Mutations in a minibinder against an L,D-TPase catalytic domain-containing protein

The target is an L,D-TPase catalytic domain-containing protein, modelled with this sequence: MEKCRYYWYVIALLLLPLSGFVRSNDLYNARLNSANINPDKIFLLIDKSDYRLYLYEDVTLRKIYKVVFGNKDQSDKLSEGDRRTPEGTFHILSKRFDNRWSRFLLIDYPNEDSWQKFYQRQSKGALSGNASIGGGIGIHGVEYNAGIRDSYVEGRINWTLGCISMKNADVNELYEVIKVGTPVVIRR

The starting minibinder has this sequence: GPVTEEDVERFKRLVAKDYGISESEVNYKILEASNGDRVITHKKKVQTPLGERYQYSFLNPEGDSFMSLTVPLNLSLEEALRRYEEIAKRGR

The two are predicted to dock like this:
């Protein structure tokens, strides 16, 4: 008798709605524009392990974007050619229309912290003797002319050389709401 | 190719949208890029997390490309144009 009630409560708990999932869908579906967000308070958090870009206005999470990268190895970028996305704190250096990727939001990699890491790795023999630190890392859309579609982003198919790729509609929205100088944190 | 009236009006709309100002408030200059293209530009002093900087906007009508970037206050217009040209070539 008591064992049947216990199993019934366990079954009922397993049937509880996924309210966190509903809130996550709301944050994926939220629409942002210059009228409903303060660009001076925006910072971006890119979590490579989740395949997500989180957009905060001050302390408030306002939007979540799906993103993909280049290398499935999610460790920090060591050098040009490794297709890894660098970790650290960066800032949007420029933003542009781009015929290949819809929009391109360039970050300031390599920054001073990037160079300190690179020299430390070099001094420890962790890099080949002709390694380059690289550059040209940013956030951009997909590449329709190369057969890269939104389904790559939805499917977590890494395809870049180290940049962060979004669906074209998403990077277009991001472009409209952020400023040059916006902080971008990239972590694993 | 030569900059048209339509190119200037498109540039003013893009810059005005970026700053939340009217199109009539947008001043501009026309420059020649190193490849001979004409480029429309606007400069504004802005506050950033890295301090006070110049934000340049560039439109190259030949390539149908529009870019905003910040540079330190000590960079000349010519140096800002060269940075624009270098950044426009990079990516992926």
């Amino acid at each position: 008798m008591e064992k049947c009630r216990y199993y019934w409560y366990v079954i009922a708990l397993l049937l509880l709605p996924l309210s966190g999932f509903v809130r996550s869908n709301d944050l994926y579906n939220a629409r942002l524009n210059s009228a409903n967000i303060n660009p001076d308070k925006i910072f971006l958090l890119i979590d490579k392990s989740d395949y997500r870009l989180y957009l905060y206005e001050d302390v408030t999470l306002r939007k979540i974007y799906k993103v993909v990268f280049g290398n499935k190895d999610q460790s920090d970028k060591l050098s040009e050619g490794d297709r890894r996305t660098p970790e650290g704190t960066f800032h949007i250096l420029s933003k542009r229309f781009d015929n290949r990727w819809s929009r391109f939001l360039l970050i300031d990699y390599p920054n001073e912290d990037s160079w300190q890491k690179f020299y430390q790795r070099q001094s420890k023999g962790a890099l080949s003797g002709n390694a380059s630190i690289g550059g040209g890392i940013g956030i951009h859309g997909v590449e329709y002319n190369a057969g890269i579609r939104d389904s790559y982003v939805e499917g977590r198919i890494n395809w870049t050389l180290g940049c962060i790729s979004m669906k074209n509609a998403d990077v277009n929205e991001l472009y409209e709401v952020i400023k040059v100088g916006t902080p971008v944190v990239i972590r694993r | 190719g030569p900059v048209t009236e339509e190119d200037v009006e498109r540039f003013k709309r893009l810059v005005a949208k970026d700053y939340g100002i009217s199109e009539s408030e947008v001043n501009y200059k026309i420059l020649e890029a190193s490849n001979g293209d004409r480029v429309i530009t606007h400069k504004k002093k802005v506050q950033t997390p890295l301090g006070e900087r110049y934000q340049y906007s560039f439109l190259n009508p030949e390539g149908d490309s529009f870019m905003s970037l910040t540079v330190p206050l000590n960079l000349s217009l010519e140096e800002a144009l060269r940075r624009y040209e270098e950044i426009a070539k990079r990516g992926r």

All structures and binding effects described here are computed, and none has been measured.

The first mutant carries L50E. In the starting design, which is the parent until a mutant outranks it, the binder's Leu50 sits in a loop and only grazes the target's His91. Predicted affinity falls. The mutant cannot be placed reliably on the target, so there are no new contacts to read, although a charged side chain may be a poor substitute for a nonpolar one here.

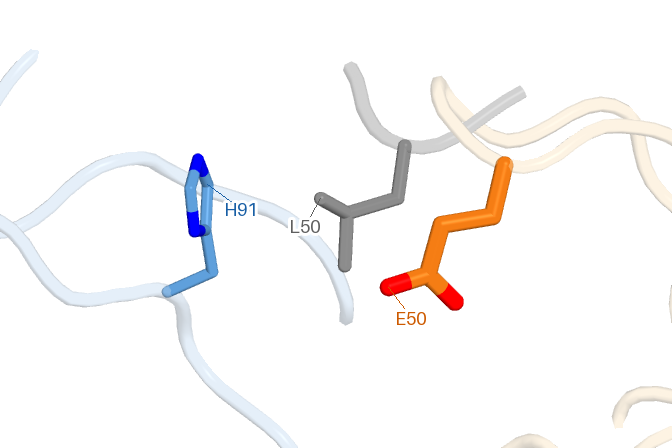
L50E is shown near the target's His91, with the old side chain in gray, the new one in orange and the target residue in blue. The close-ups each come from a single predicted structure, whose polar contacts are dashed; the text goes by what most predictions agree on, which may be fewer bonds.

The next mutant, I87Q/G91W/R92Y, alters the binder's C-terminal end. Ile87, in the second helix, rests against the target's Leu106 and hydrogen-bonds through its backbone to Arg96. In the tail, Gly91 lightly brushes the target, while Arg92 lies against the target's Trp101, Trp159 and Leu161 and shares a backbone hydrogen bond with Leu161. The calculation strongly disfavors this combination and yields no dependable complex. A polar residue at 87 or a bulky ring in place of glycine could be responsible, but the effects cannot be separated.

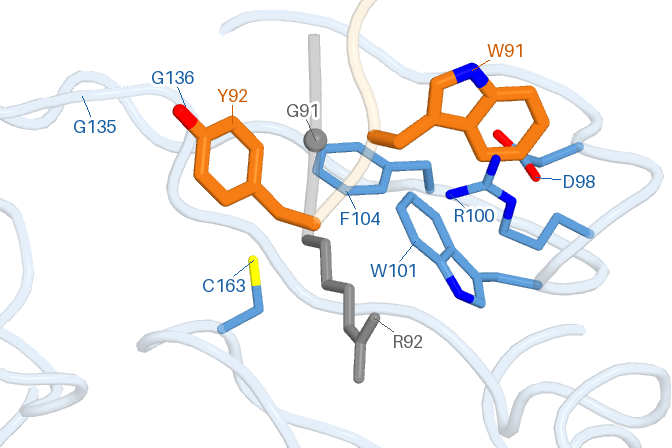
G91W and R92Y are shown with target residues including Arg100, Trp101 and Phe104.

S68V/R92L replaces Arg92 along with Ser68, a residue of the binder's fourth strand whose backbone pairs with that of the target's Lys95. Predicted affinity falls sharply, and the binding mode is uncertain. Valine and leucine can both make the original backbone bonds, so the cause presumably lies with one or both side chains.

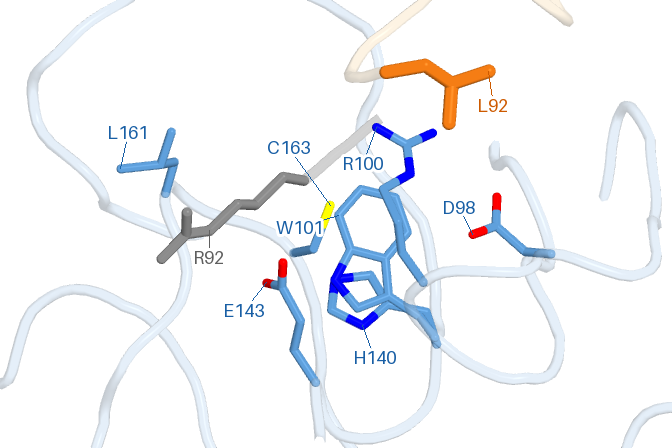
R92L is overlaid on the parent's pose, near target residues including Trp101, His140 and Leu161.

L50A trims the loop leucine beside the target's His91 to a methyl group. This mutant is disfavored by the calculation, with no trustworthy pose to inspect. Alanine adds no charge, which suggests that leucine's nonpolar bulk matters more than its faint contact implies.

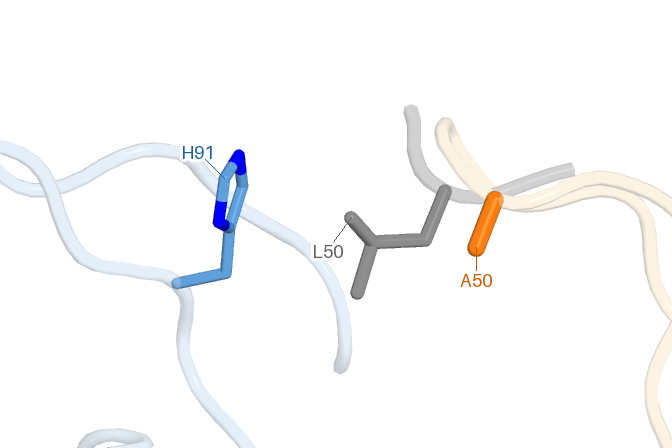
L50A is shown beside the target's His91.

I87L exchanges the helix residue that meets the target's Leu106 and Arg96 for its isomer. Predicted affinity falls, and the model settles on no clear arrangement. The two side chains match in size and are similarly hydrophobic, so the position of the branch may matter, either at the interface or within the binder.

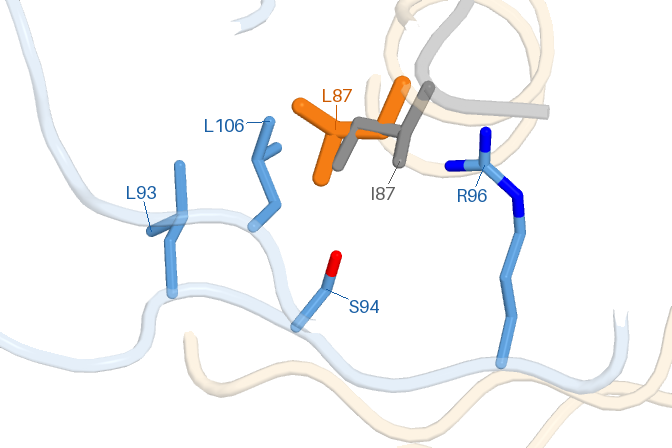
I87L is shown with the target's Leu93, Ser94, Arg96 and Leu106.

D64N/L69R/R90K touches both the fourth strand and the tail. In the parent, Asp64 has no persistent partner, Leu69 leans on the target's Ser94, and the backbone of Arg90 hydrogen-bonds to the target's Arg96. The result is a large fall in predicted affinity, without a reliable structure. An added arginine might be unwelcome near the target's Lys95 and Arg96, but that mutation is not tested alone.

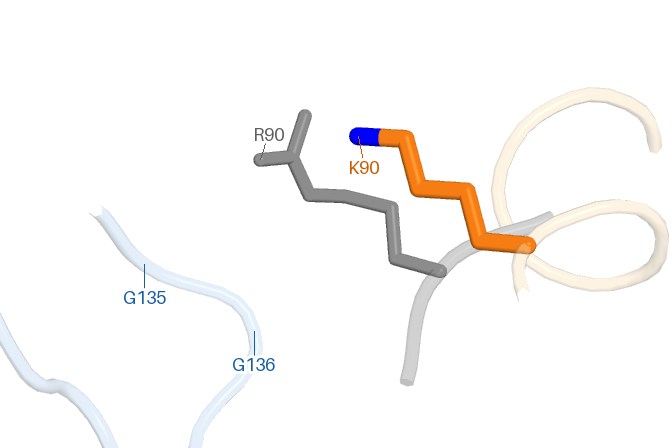
R90K is shown near the target's Gly135 and Gly136.

R90L changes only the tail arginine, whose contribution to the interface is its backbone bond to the target's Arg96. Predicted affinity rises, and this mutant becomes the parent. Leu90 keeps the hydrogen bond and also settles against the target's Leu106 and Gly136. The likely reason is that a compact hydrophobic side chain covers this nonpolar patch better than a long, charged one.

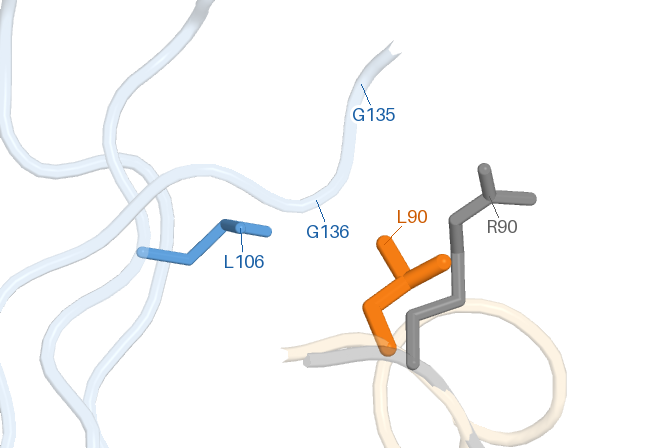
R90L is shown with the target's Leu106, Gly135 and Gly136.

L50N puts a polar amide in place of Leu50, which in the new parent makes full contact with the target's His91. The calculation disfavors it. Asn50 finds no lasting partner, the binder's Pro49 comes away from the target's His91 and Gly181, and the binder's Gln55 leaves the target's Val180. Leucine therefore seems to help hold the surrounding loop against the target.

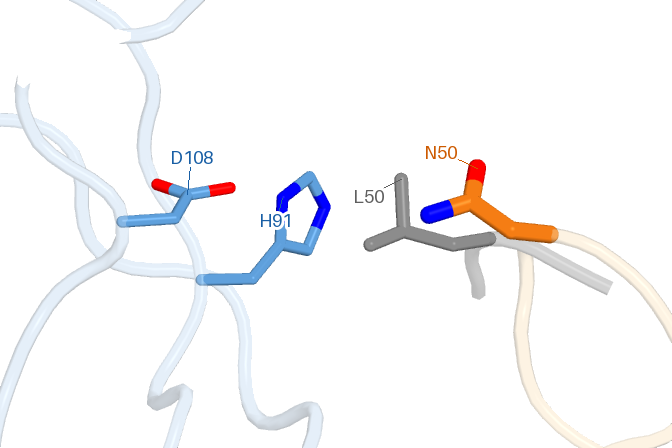
L50N is shown with the target's His91 and Asp108.

L50D/A88K replaces the same leucine together with Ala88, a second-helix residue that just reaches the target's Arg96 and Arg100. Predicted affinity falls. Lys88 gains a backbone hydrogen bond to Arg100, but Asp50 lets go of His91, and the binder's Pro49 and Met67 lose the target's Gly181 and Ser94, respectively. The resemblance to L50N points to position 50, although the lysine's own effect is unknown.

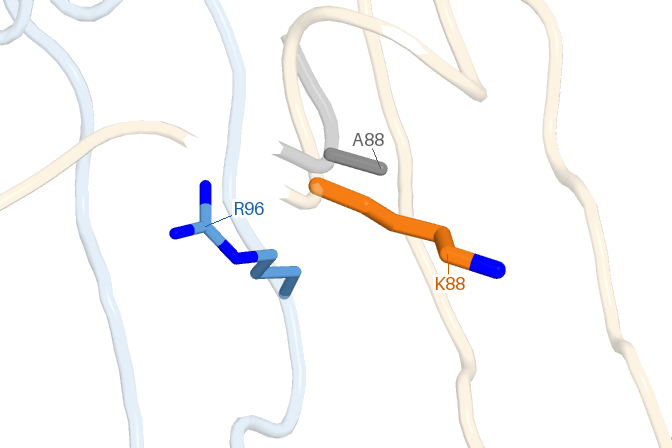
A88K is shown beside the target's Arg96.

Q55F places an aromatic ring in the binder's third strand, where Gln55 lies against the target's Val180. It is strongly disfavored by the calculation. Phe55 still touches Val180, so the contacts do not explain the loss. A rigid ring may fit less well than flexible glutamine, even next to a hydrophobic partner.

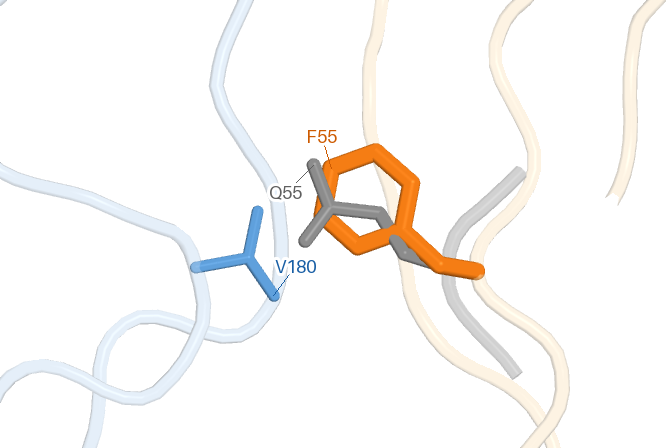
Q55F is shown with the target's Val180.

L50D/I87L changes the loop residue on the target's His91 and the helix residue on its Leu106 and Arg96. Here predicted affinity falls. Leu87 preserves the contacts of isoleucine, whereas Asp50 disengages, and Pro49 and Gln55 lose the same partners as in L50N. The visible damage is around the loop, but I87L is disfavored alone in the starting design and may contribute too.

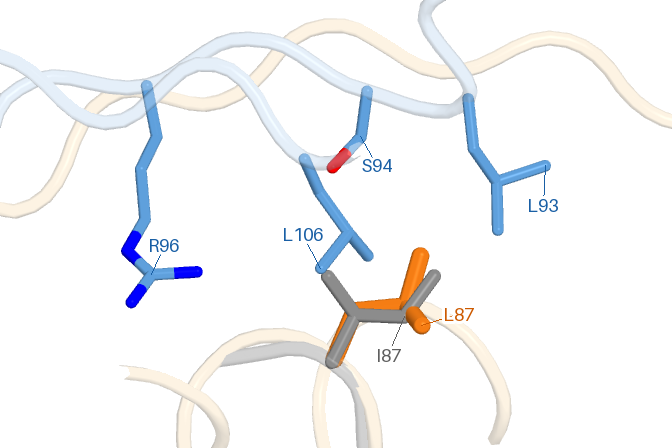
The I87L mutation of this pair is shown among the target's Leu93, Ser94, Arg96 and Leu106.

In S68V/L73Y/R92P, the residues replaced are Ser68, paired with the target's Lys95, Leu73, a loop residue with no regular target contact, and Arg92, which in this parent meets the target's Trp101 and Leu161. The calculation disfavors the set. Val68 keeps its backbone pairing and reaches the target's Val180, Pro92 keeps the tail's partners and adds Trp159, and Tyr73 stays unengaged. Elsewhere, the binder's Pro49, Gln55 and Met67 lose the target's His91, Val180 and Ser94, respectively. The local gains may come at the price of poorer seating overall.

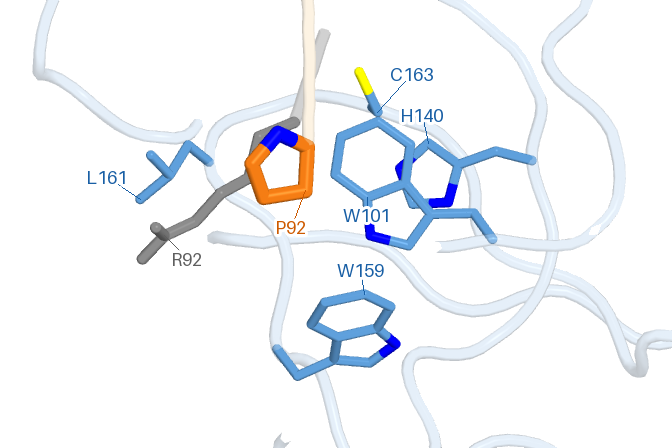
R92P is shown with target residues including Trp101, Trp159 and Leu161.

L14W/P49T/L90F spans separate regions of the binder. Leu14, in the first helix, touches the target's Phe97, the loop residue Pro49 covers His91, Gly181 and Pro183, and Leu90 occupies the patch at Leu106 and Gly136. Predicted affinity falls steeply. Trp14 trades the Phe97 contact for a hydrogen bond to the target's Tyr175, Thr49 bonds to the backbone of Gly181 and retains Pro183, and Phe90 keeps leucine's partners. The new hydrogen bonds may not repay the lost nonpolar contact and proline rigidity, though no single mutation can be blamed.

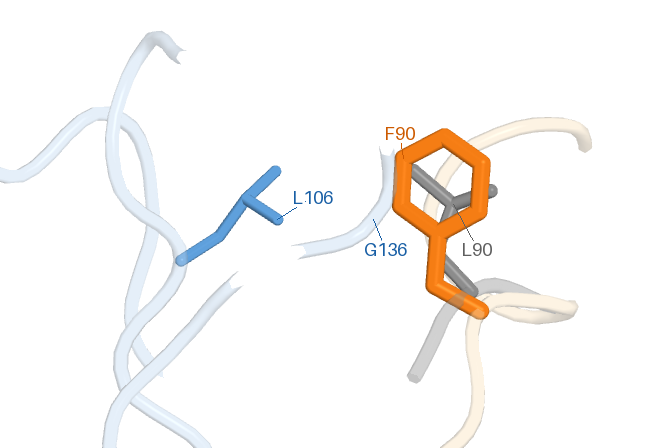
L90F is shown with the target's Leu106 and Gly136.

A88G removes the methyl group of the helix alanine that skims the target's Arg96 and Arg100. Predicted affinity is essentially unchanged, and the parent is kept. Gly88 makes the same marginal contacts, so the methyl group probably contributes little.

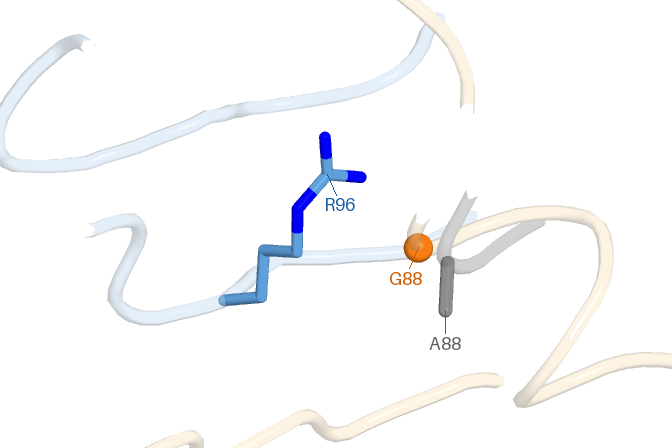
A88G is shown near the target's Arg96.

L90E puts a carboxylate where Leu90 meets the target's Leu106 and Gly136. This mutant is disfavored by the calculation. Glu90 retains the backbone bond to Arg96 and the contact with Gly136 but loses Leu106. Arginine also lacks that contact, so residues of either charge support the inference that leucine's advantage is hydrophobic contact with Leu106.

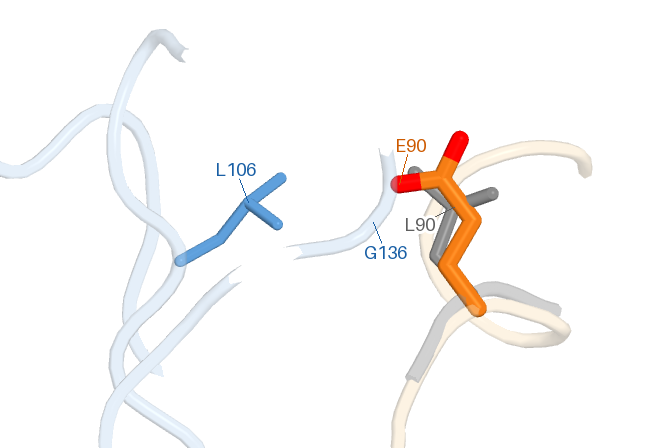
L90E is shown with the target's Leu106 and Gly136.

Q47E/T70M/R92Q alters two strands and the tail. Gln47, in the second strand, only brushes the target's Lys179. Thr70, in the fourth, pairs its backbone with the target's Leu93 and touches Val180, while Arg92 lies on the target's Trp101 and Leu161. Predicted affinity rises greatly, and all three mutations pass into the new parent. Met70 keeps the backbone pairing and spreads over Leu93, Val180 and Gly181, while Glu47 remains peripheral. Gln92 gives up arginine's partners, and its backbone and that of Gly91 now bond to the target's Arg100. The binder's Pro49 loses His91. Methionine's longer nonpolar reach is a plausible source of the gain, but the rearranged tail or the acid near Lys179 could also contribute.

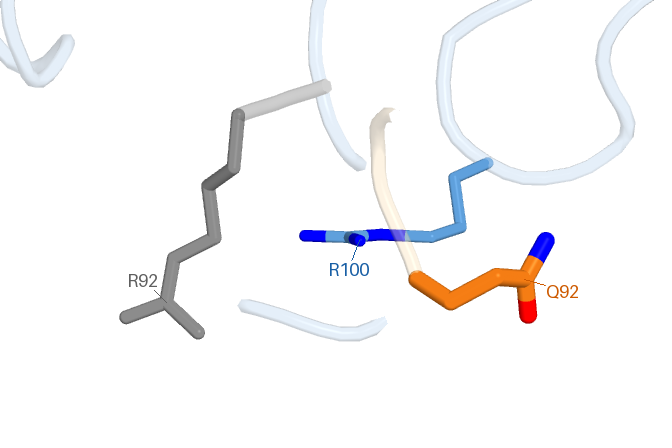
R92Q is shown near the target's Arg100, with the earlier binder overlaid on the mutant's pose.

D18E/Q92P changes Asp18, a first-helix residue that forms a salt bridge with the target's Lys95, and Gln92, with its backbone bond to Arg100. The calculation favors this pair, and both mutations are kept. Glu18 maintains the salt bridge, while the tail leaves Arg100 and Pro92 nestles against the target's Phe104, His140 and Glu143. The binder's fourth strand also engages more fully: Asp64 pairs its backbone with the target's Asn99, Ser65 meets Asp98, and Leu69 reaches Leu93. A longer acid may give the strand room to settle, or proline may anchor the tail, and the two effects are not separated. Pro92 also occurs in the disfavored S68V/L73Y/R92P, where it has different partners, so its value may depend on context.

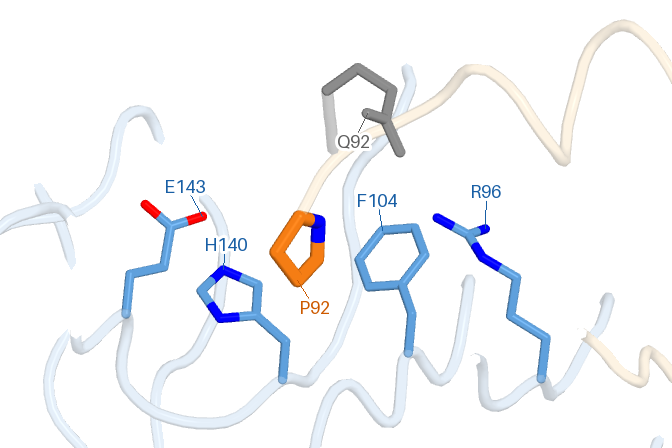
Q92P is shown with the target's Arg96, Phe104, His140 and Glu143, with the earlier binder overlaid on the mutant's pose.

This mutant is the best of the series, with a confidently modelled interface and a predicted affinity far above that of the start. It carries D18E/Q47E/T70M/R90L/R92P and has this sequence: GPVTEEDVERFKRLVAKEYGISESEVNYKILEASNGDRVITHKKKVETPLGERYQYSFLNPEGDSFMSLMVPLNLSLEEALRRYEEIAKLGP

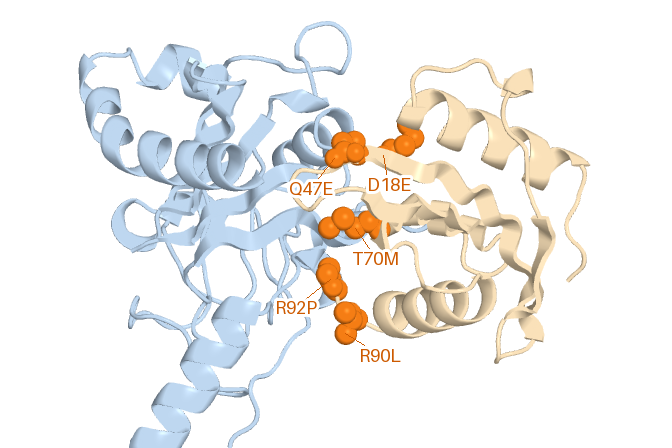
The whole final complex is shown with the target in pale blue, the binder in pale orange and the side chains that differ from the start as orange spheres.

Against this target, the predictions favor a binder that lays a strand alongside the target's Leu93 to Asn99. Binder positions 64, 66, 68 and 70 supply the backbone hydrogen bonds, and Phe66, Met67, Leu69 and Met70 add nonpolar contact, with the long side chain at 70 reaching the target's Leu93, Val180 and Gly181. In the best design, the first helix supports this strand with Leu14 on the target's Phe97 and with salt bridges from Lys17 and Glu18 to the target's Glu176 and Lys95.

The clearest preferences, because single mutations test them, are for leucine at binder position 50 against the target's His91, isoleucine over leucine at 87, and leucine at 90 against the target's Leu106. Methionine at 70, proline at 92 and glutamate at 18 and 47 are favored only as parts of combinations, while position 88 accepts alanine or glycine. The predictions argue against a small, polar or acidic residue at 50, a charge at 90 and phenylalanine at 55. They also tend to disfavor mutants that gain a local contact while loosening the binder's loop around Pro49 and its strand at Met67.